User: The target is the ribonuclease P protein component from Clostridia: MCRPNDMQQQYRIRKNGQFRYVYRKGKGAGGQLMGLTYLRSGRMQVGFSVSKKVGNAVVRNRVKRRMREYFRLRMPQLRTGQYVFTARPAAAQADYHTLARDMEALLKRLGLHKPLL
The starting design is a 94-residue minibinder: DDDDDEDEAESIRAIFYRIFMKFARLSGKVAESFFKALKRAEDEDNEKDFLKAMVEIIRELIKEVERDDEEDKEVKFDLEFIIDILEIFIEDED

Modelled complex:
């Protein structure tokens, strides 16, 4: 039986080729703590790229987890497509609320919320 | 979609131009400096060396943007993001 976390993994981008494809084809915006690249698509997919410059494995996994949690909460209100969040070193030192604010600003800048109905 | 294998070597240059054109909102002065530097780098034969040269050019552009209080802060963040993406491609080739 799948745990709830397993359902979310089917939306995960994991292969370098897919990250490259989104970077190549998508539209993006940069922020203080991360960047976001978005490619319109009929499927919801998300990837979190956190380079070794951000920190050791513990730090990188913490940053990924925080970004994933925020995105999961927002996902029902977002347009379908492929999202790649790319963390910058400053993300390692940000608390959750600052990280979430930066993510929300990028989503707004790219106009990715569904219209209110 | 599945036909990216031949594109990876040429795609590094194409990836740079596509990323840059989708992110860059340069002022006229910054854009002029960038295109002058790009012309000098066009002759690089090695795709990875081309990307490294472009990263260095963008680093200099960021310094110009930082010195100009009138420039949009989003321009700096976009240029830094372009570097971050290019460095991912440079590292993956190693």
Where does it sit on the target?

Advisor: It covers a strand running from target Lys27 to Gly30, the neighboring strands, and a helix bearing Arg20, Tyr23, Arg24 and Lys25. The binder's fourth helix supplies most of the contacts, with help from its first. Hydrophobic side chains occupy the middle, while acidic ones meet target Arg20, Arg88 and Arg109 around the edge. All structures and outcomes here are computed predictions, not experimental measurements.

User: Call the best design so far the parent, and build each mutant from it. Should Glu93Asp bind worse than the starting design?

Advisor: No, it is predicted to bind about equally well, so the parent stays. Glu93, on the binder's fourth helix, forms a salt bridge with target Arg20, whereas the shorter aspartate holds no lasting contact. That bridge appears dispensable.

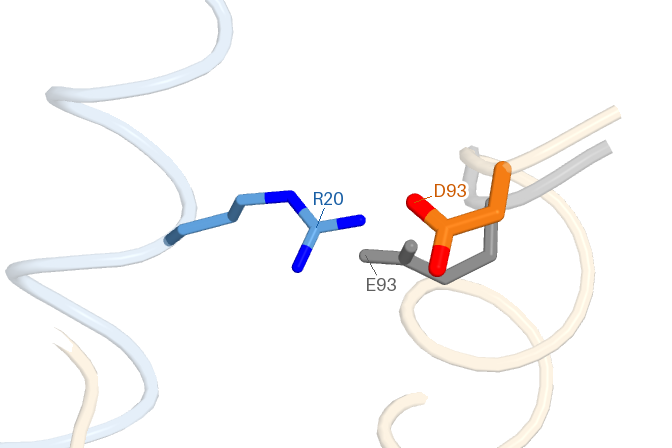
Glu93Asp beside target Arg20, with the old side chain in gray, the new one in orange and the target in blue. Here and below, any dashes link polar atoms that lie close in one sampled model; the text counts only contacts that most of the models share.

User: Is Arg25Glu+Glu93Asn an upgrade or a downgrade?

Advisor: Neither; it is a predicted sideways move and is not kept. Replacing Arg25, in a binder loop, removes a positive charge near target Arg109, but neither new residue settles against the target. The bridge from position 93 to target Arg20 goes, as does the packing of binder Lys22 against target Lys25. These effects may be small or may cancel.

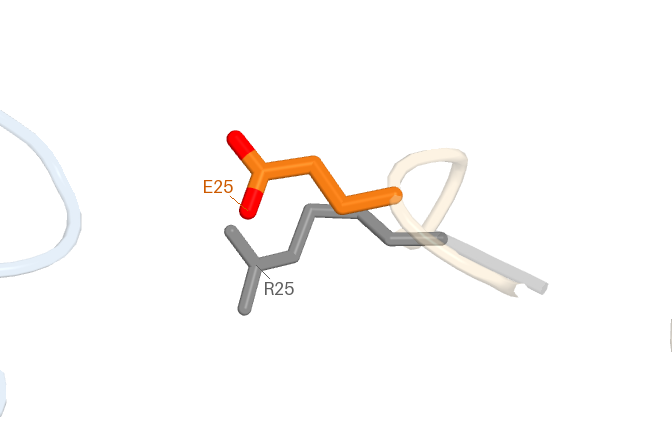
Arg25Glu, with the old binder laid onto the new pose and no target residue near enough to draw.

User: Does Glu93Tyr bring stronger binding?

Advisor: No, predicted binding weakens. Tyrosine gives up the bridge to target Arg20 and finds no partner, but aspartate loses that bridge harmlessly. The cost may lie elsewhere: amid several rearrangements, including some new contacts, binder Ile88 comes away from target Tyr23.

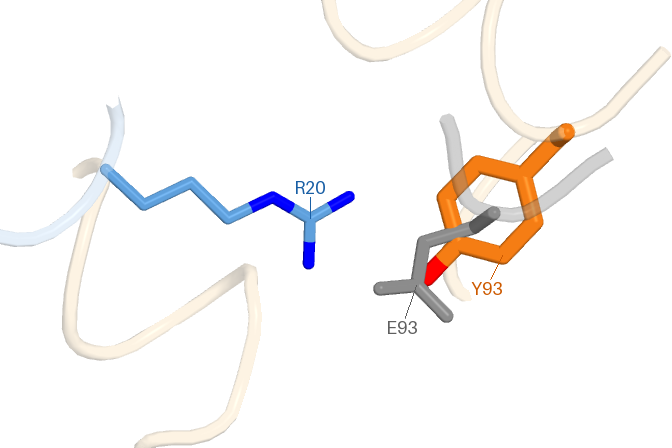
Glu93Tyr with target Arg20.

User: Does Asp92Asn tighten or loosen the complex?

Advisor: It loosens the modelled complex. Asp92, on the binder's fourth helix, pairs with target Arg20, while the similarly sized but neutral asparagine only grazes target Asn16 and Arg20. Binder Ile15 and Ile88 also lose their packing. Negative charge seems to matter more here than at position 93.

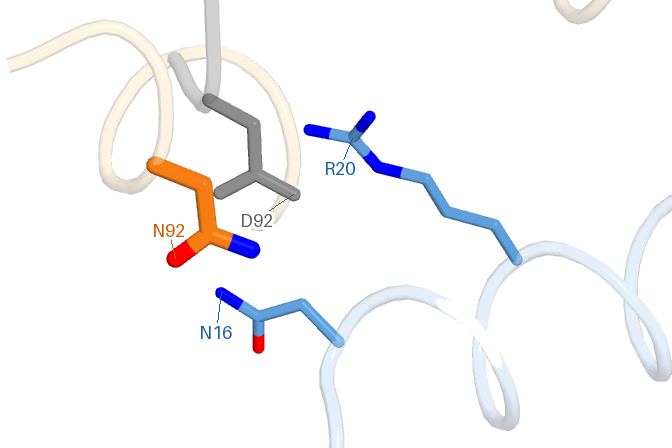
Asp92Asn with target Asn16 and Arg20.

User: Does the Phe23Tyr mutant bind more tightly or more loosely than the parent?

Advisor: More tightly in the prediction, and it becomes the parent. Phe23, on the binder's first helix, rests against target Lys27 and Gly28. Tyrosine keeps the Gly28 contact, packs against target Thr37, and hydrogen-bonds to both Thr37 and the backbone of target Tyr23. Binder Phe89 also reaches target Arg24. The added hydroxyl probably helps by satisfying polar groups beside the ring.

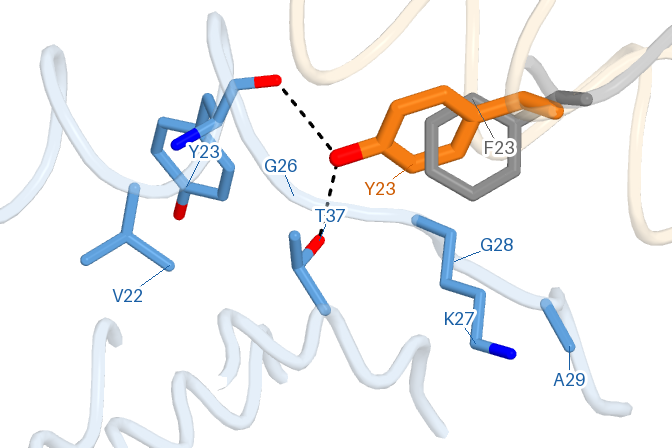
Phe23Tyr among target Tyr23, Lys27, Gly28 and Thr37.

User: Should Glu74Leu+Phe81Trp bind worse than this new parent?

Advisor: Yes, it is expected to bind worse. Both mutations lie on the binder's fourth helix. Leu74 still touches target Arg109 but cannot form glutamate's salt bridge. Phe81 covers target Ala29, Gly30, Gly35, Leu36 and Thr86; the larger tryptophan trades the last two for Gly28 and Thr37, with a hydrogen bond to Thr37. The binder shifts, and either lost charge or added bulk could be responsible.

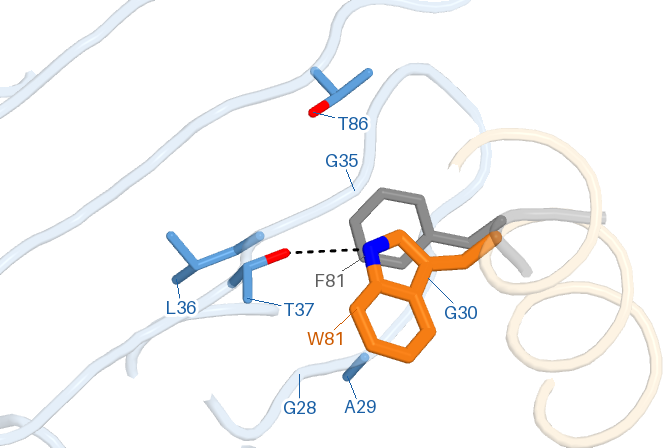
Phe81Trp against target Gly28 to Gly30, Gly35 to Thr37, and Thr86.

User: Is Phe81Val+Phe89Tyr an upgrade or a downgrade?

Advisor: A large predicted downgrade. Valine removes the ring lying on the target's strands, while tyrosine adds a hydroxyl to the fourth-helix ring that meets target Arg20, Tyr23 and Arg24. The mutant cannot be placed reliably on the target, so its contacts cannot tell us which mutation does the damage.

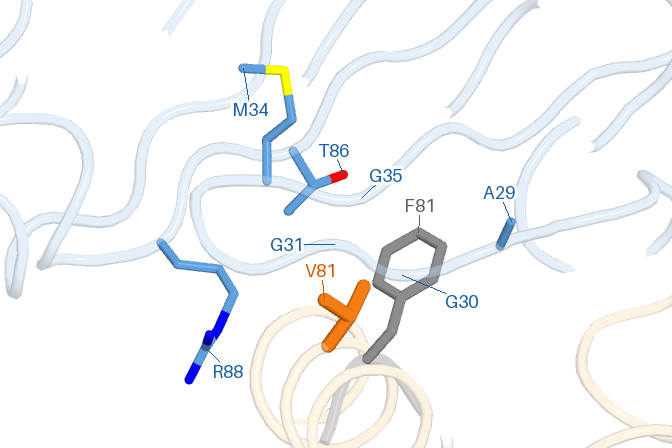
Phe81Val near target Ala29, Gly30, Gly35, Thr86 and Arg88.

User: Does Glu74Lys strengthen binding?

Advisor: No, computed binding is far weaker. Glutamate lies against target Arg109 and pairs with its charge; lysine makes no stable contact. The binder moves, and its Glu10 loses a salt bridge to target Arg24. Turning attraction to Arg109 into repulsion is the likely cause.

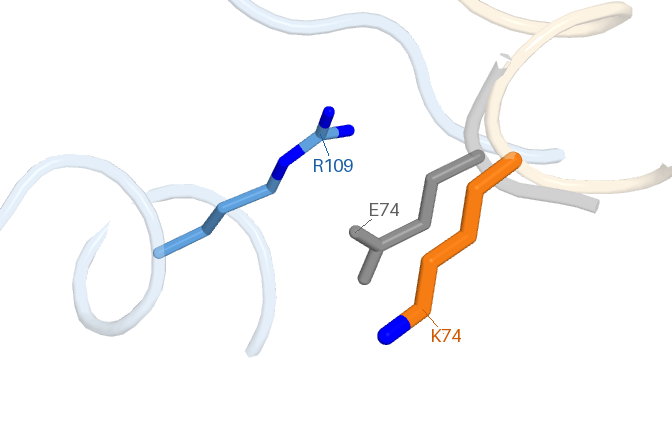
Glu74Lys with target Arg109.

User: Does Phe77Met tighten or loosen the complex?

Advisor: It loosens the predicted complex. At this fourth-helix position, methionine touches the same target residues as phenylalanine: Gly30, Gly31 and Gln32. Yet the pose changes, and binder Glu10 and Ile15 let go of target Arg24. A flat, rigid ring may seat on this glycine-rich stretch better than a flexible chain does.

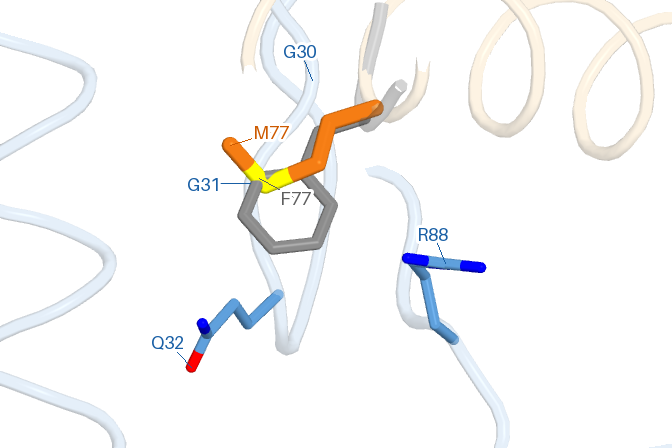
Phe77Met with target Gly30, Gly31, Gln32 and Arg88.

User: Does Lys22Asn make the binder hold more tightly or more loosely?

Advisor: More tightly, as modelled, and it joins Phe23Tyr in the parent. Lys22, on the binder's first helix, leans on target Lys25. Asn22 instead makes a backbone-to-backbone hydrogen bond with target Gly28, and binder Arg25 also bonds to that glycine's backbone, though binder Phe89 leaves target Arg24. A shorter, neutral side chain may let the main chain approach the strand in this positively charged region.

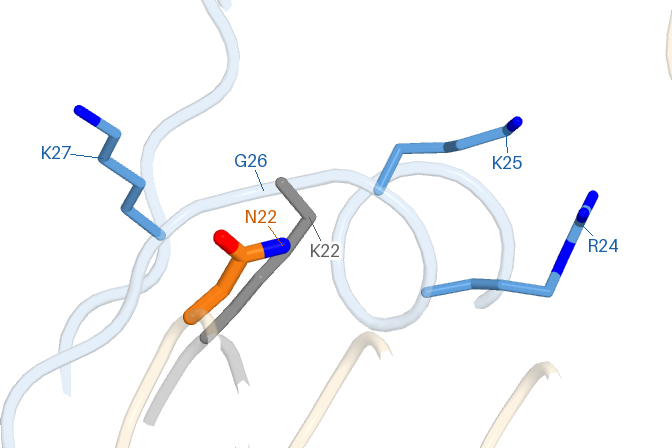
Lys22Asn beside target Arg24, Lys25, Gly26 and Lys27.

User: Should Phe89Leu+Asp92Phe bind worse than that?

Advisor: Yes, the prediction is worse. Binder Phe89 sits against target Arg20 and Tyr23, which leucine hardly reaches. Binder Phe92 packs against target Asn16, Phe19 and Arg20 but forfeits aspartate's salt bridge, and binder Asn22 loses its bond to target Gly28. The new packing apparently fails to cover the losses, though the mutations' shares cannot be separated.

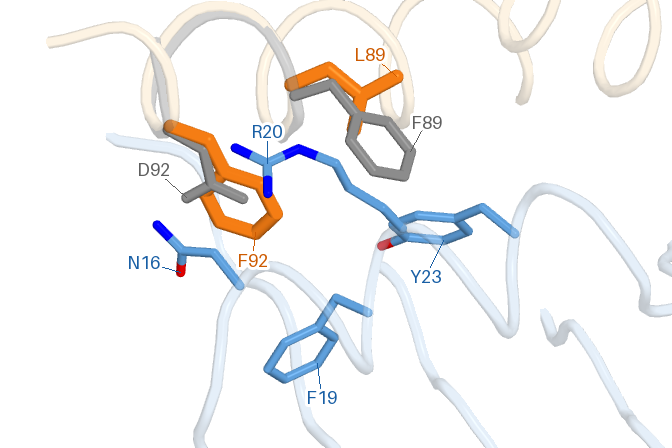
Phe89Leu+Asp92Phe with target Asn16, Phe19, Arg20 and Tyr23, the old binder laid onto the new pose.

User: Is Asp4Asn+Glu74Asp an upgrade or a downgrade?

Advisor: Neither; predicted binding is about level, and the parent stays. Position 4, in a binder loop, has no persistent target contact before or after. Binder Asp74 preserves both the packing and the salt bridge with target Arg109, suggesting that a shorter acid suffices.

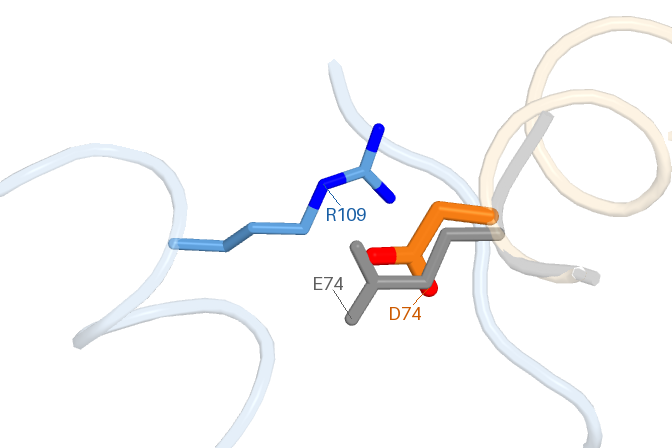
Glu74Asp with target Arg109.

User: Does Phe81Leu give stronger binding than the parent?

Advisor: No, predicted binding weakens sharply. Leucine retains target Gly35 and Thr86 and picks up Arg88, but loses Ala29, Gly30 and Leu36. The binder is displaced, and its Asn22 no longer bonds to target Gly28. Hydrophobicity alone seems insufficient: glycines leave the strand backbone exposed, and a broad ring can cover it better than a branched chain.

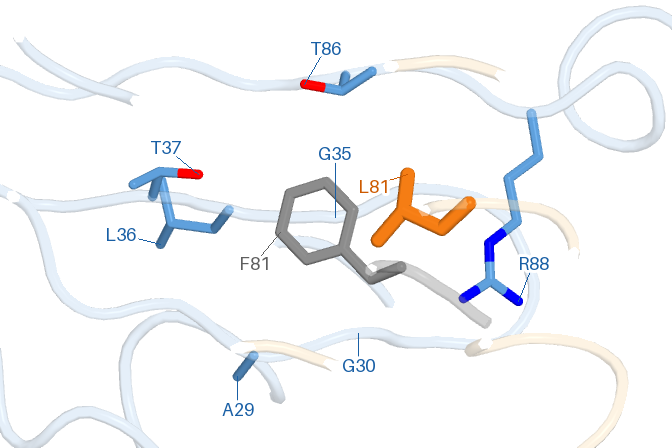
Phe81Leu among target Ala29, Gly30, Gly35, Leu36, Thr86 and Arg88.

User: Does Phe81Ala tighten or loosen the complex?

Advisor: It greatly loosens the modelled complex. Of the patch that phenylalanine covers, alanine's methyl group only brushes target Gly30 and Gly35. The pose shifts, and binder Tyr23 and Arg25 lose their hydrogen bonds to the target backbone. The ring probably helps position the whole binder.

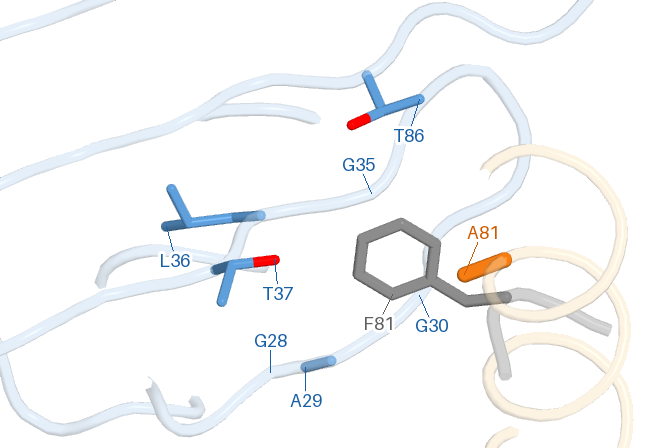
Phe81Ala facing target Ala29, Gly30, Gly35, Leu36 and Thr86.

User: With Glu74Asp alone, is binding tighter or looser?

Advisor: Neither; it is expected to bind about as well, and the parent keeps Glu74. Either acid touches target Arg109 and forms the salt bridge. Taken with the lysine mutant, this suggests that charge matters more than length here.

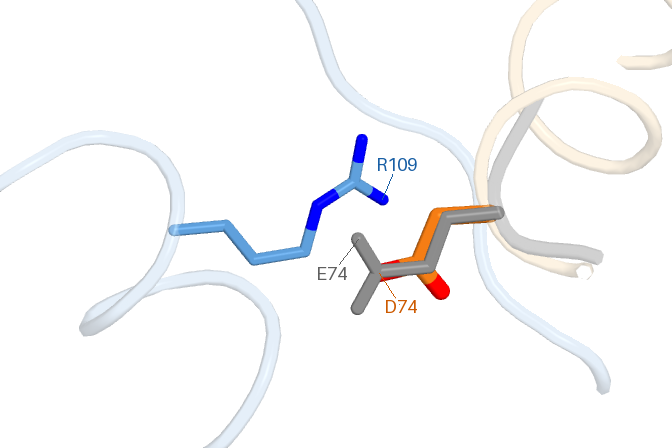
Glu74Asp beside target Arg109.

User: Should Arg25Gly bind worse than the parent?

Advisor: Yes, it is predicted to be worse. Glycine removes the like charge near target Arg109, but also the hydrogen bond to target Gly28, and may make the binder loop floppier. Binder Asp92 also stops packing against target Arg20. The tolerated Arg25Glu+Glu93Asn mutant comes from a parent without that Gly28 bond, which may explain the difference.

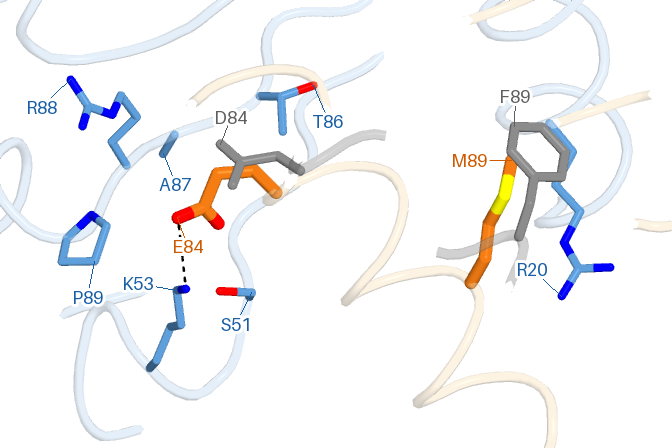
Asp84Glu+Phe89Met with target Arg20, Ser51, Lys53 and Thr86 to Pro89.

User: Does Ile12Leu+Arg18Leu bring stronger binding?

Advisor: Before that, one correction to the order: Asp84Glu+Phe89Met precedes Arg25Gly and shares its parent. It is predicted to bind worse. On the binder's fourth helix, Asp84 only skims target Arg88, and glutamate skims more neighbors without gripping any. Met89 gives up phenylalanine's packing against target Arg20 and Tyr23, and binder Asn22 and Arg25 lose their bonds to target Gly28. Losing the ring may be the cause, but neither mutation is isolated.

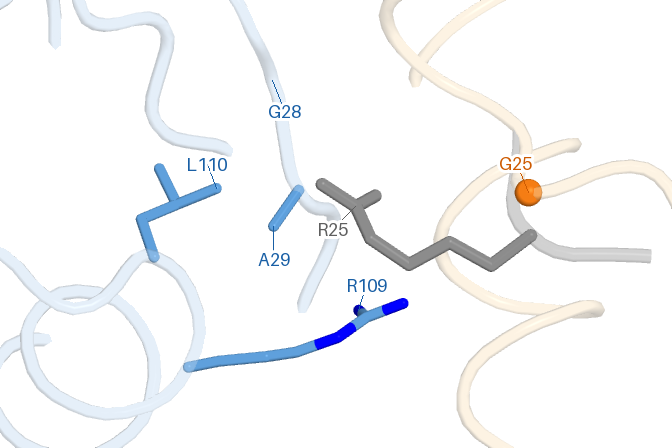
Arg25Gly with target Gly28, Ala29, Arg109 and Leu110.

User: And does Ile12Leu+Arg18Leu strengthen binding?

Advisor: Yes, stronger binding is predicted, and both first-helix mutations enter the parent. Binder position 12 has no lasting target contact either way. Binder Arg18 presses a positive charge against target Lys25, whereas Leu18 only grazes target Arg24, and binder Glu10 gains a salt bridge with Lys25. Relief of repulsion is a plausible reason, though neither mutation can be credited alone.

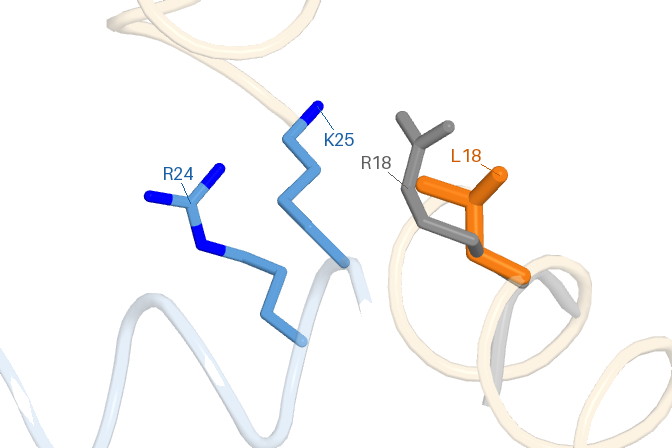
Arg18Leu with target Arg24 and Lys25.

User: Does the Phe81Val mutant bind more tightly or more loosely than this parent?

Advisor: Far more loosely, by prediction. Valine touches target Gly30, Gly35 and Arg88 but loses Ala29, Leu36 and Thr86. The binder shifts, and target Tyr23 loses both its hydrogen bond from binder Tyr23 and its packing with binder Ile88. Valine alone could therefore account for the earlier Phe81Val+Phe89Tyr result, although the parents differ.

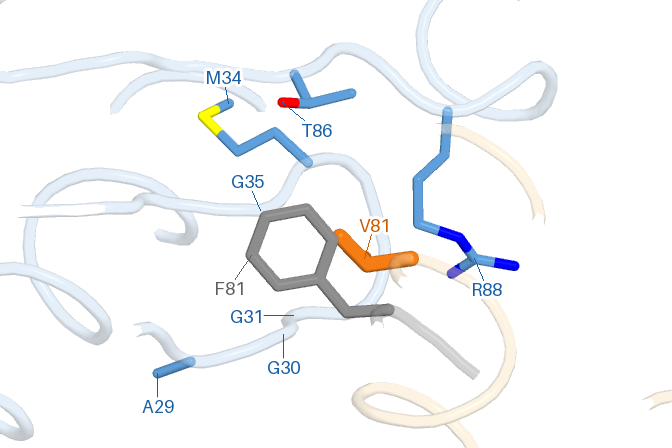
Phe81Val among target Ala29, Gly30, Gly35, Thr86 and Arg88.

User: Which design comes out best overall?

Advisor: The one carrying Ile12Leu+Arg18Leu+Lys22Asn+Phe23Tyr. It is predicted to bind far better than the start, with a confidently modelled interface. Its sequence is: DDDDDEDEAESLRAIFYLIFMNYARLSGKVAESFFKALKRAEDEDNEKDFLKAMVEIIRELIKEVERDDEEDKEVKFDLEFIIDILEIFIEDED

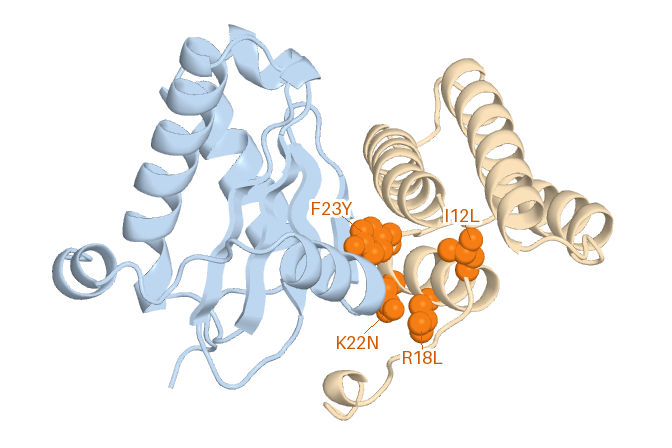
The final complex, with the target in pale blue, the binder in pale orange and the side chains that differ from the start as orange spheres.

User: What does this target want from a binder?

Advisor: The predictions favor flat rings over its glycine-rich surface, above all binder Phe81, with Phe77 alongside. Binder Ile85, Ile88 and Phe89 supply hydrophobic packing around target Tyr23, though their individual contributions are not isolated. They also favor hydrogen bonds beside that core: binder Tyr23 to target Thr37 and the backbone of target Tyr23, and binder Asn22 and Arg25 to the backbone of target Gly28.

Around the positive rim, the favored design places acids: glutamate at binder position 74, where aspartate does as well, and Asp78 for target Arg109; Glu80 for target Arg88; Asp92 for target Arg20; and Asp7 and Glu10 for the target's Arg24 and Lys25 patch. Nearby, it has neutral residues at binder positions 18 and 22.

The predictions argue against a smaller aliphatic side chain at binder position 81 or lysine at 74, and less strongly against methionine at 77, an uncharged residue at 92, tyrosine at 93 or glycine at 25.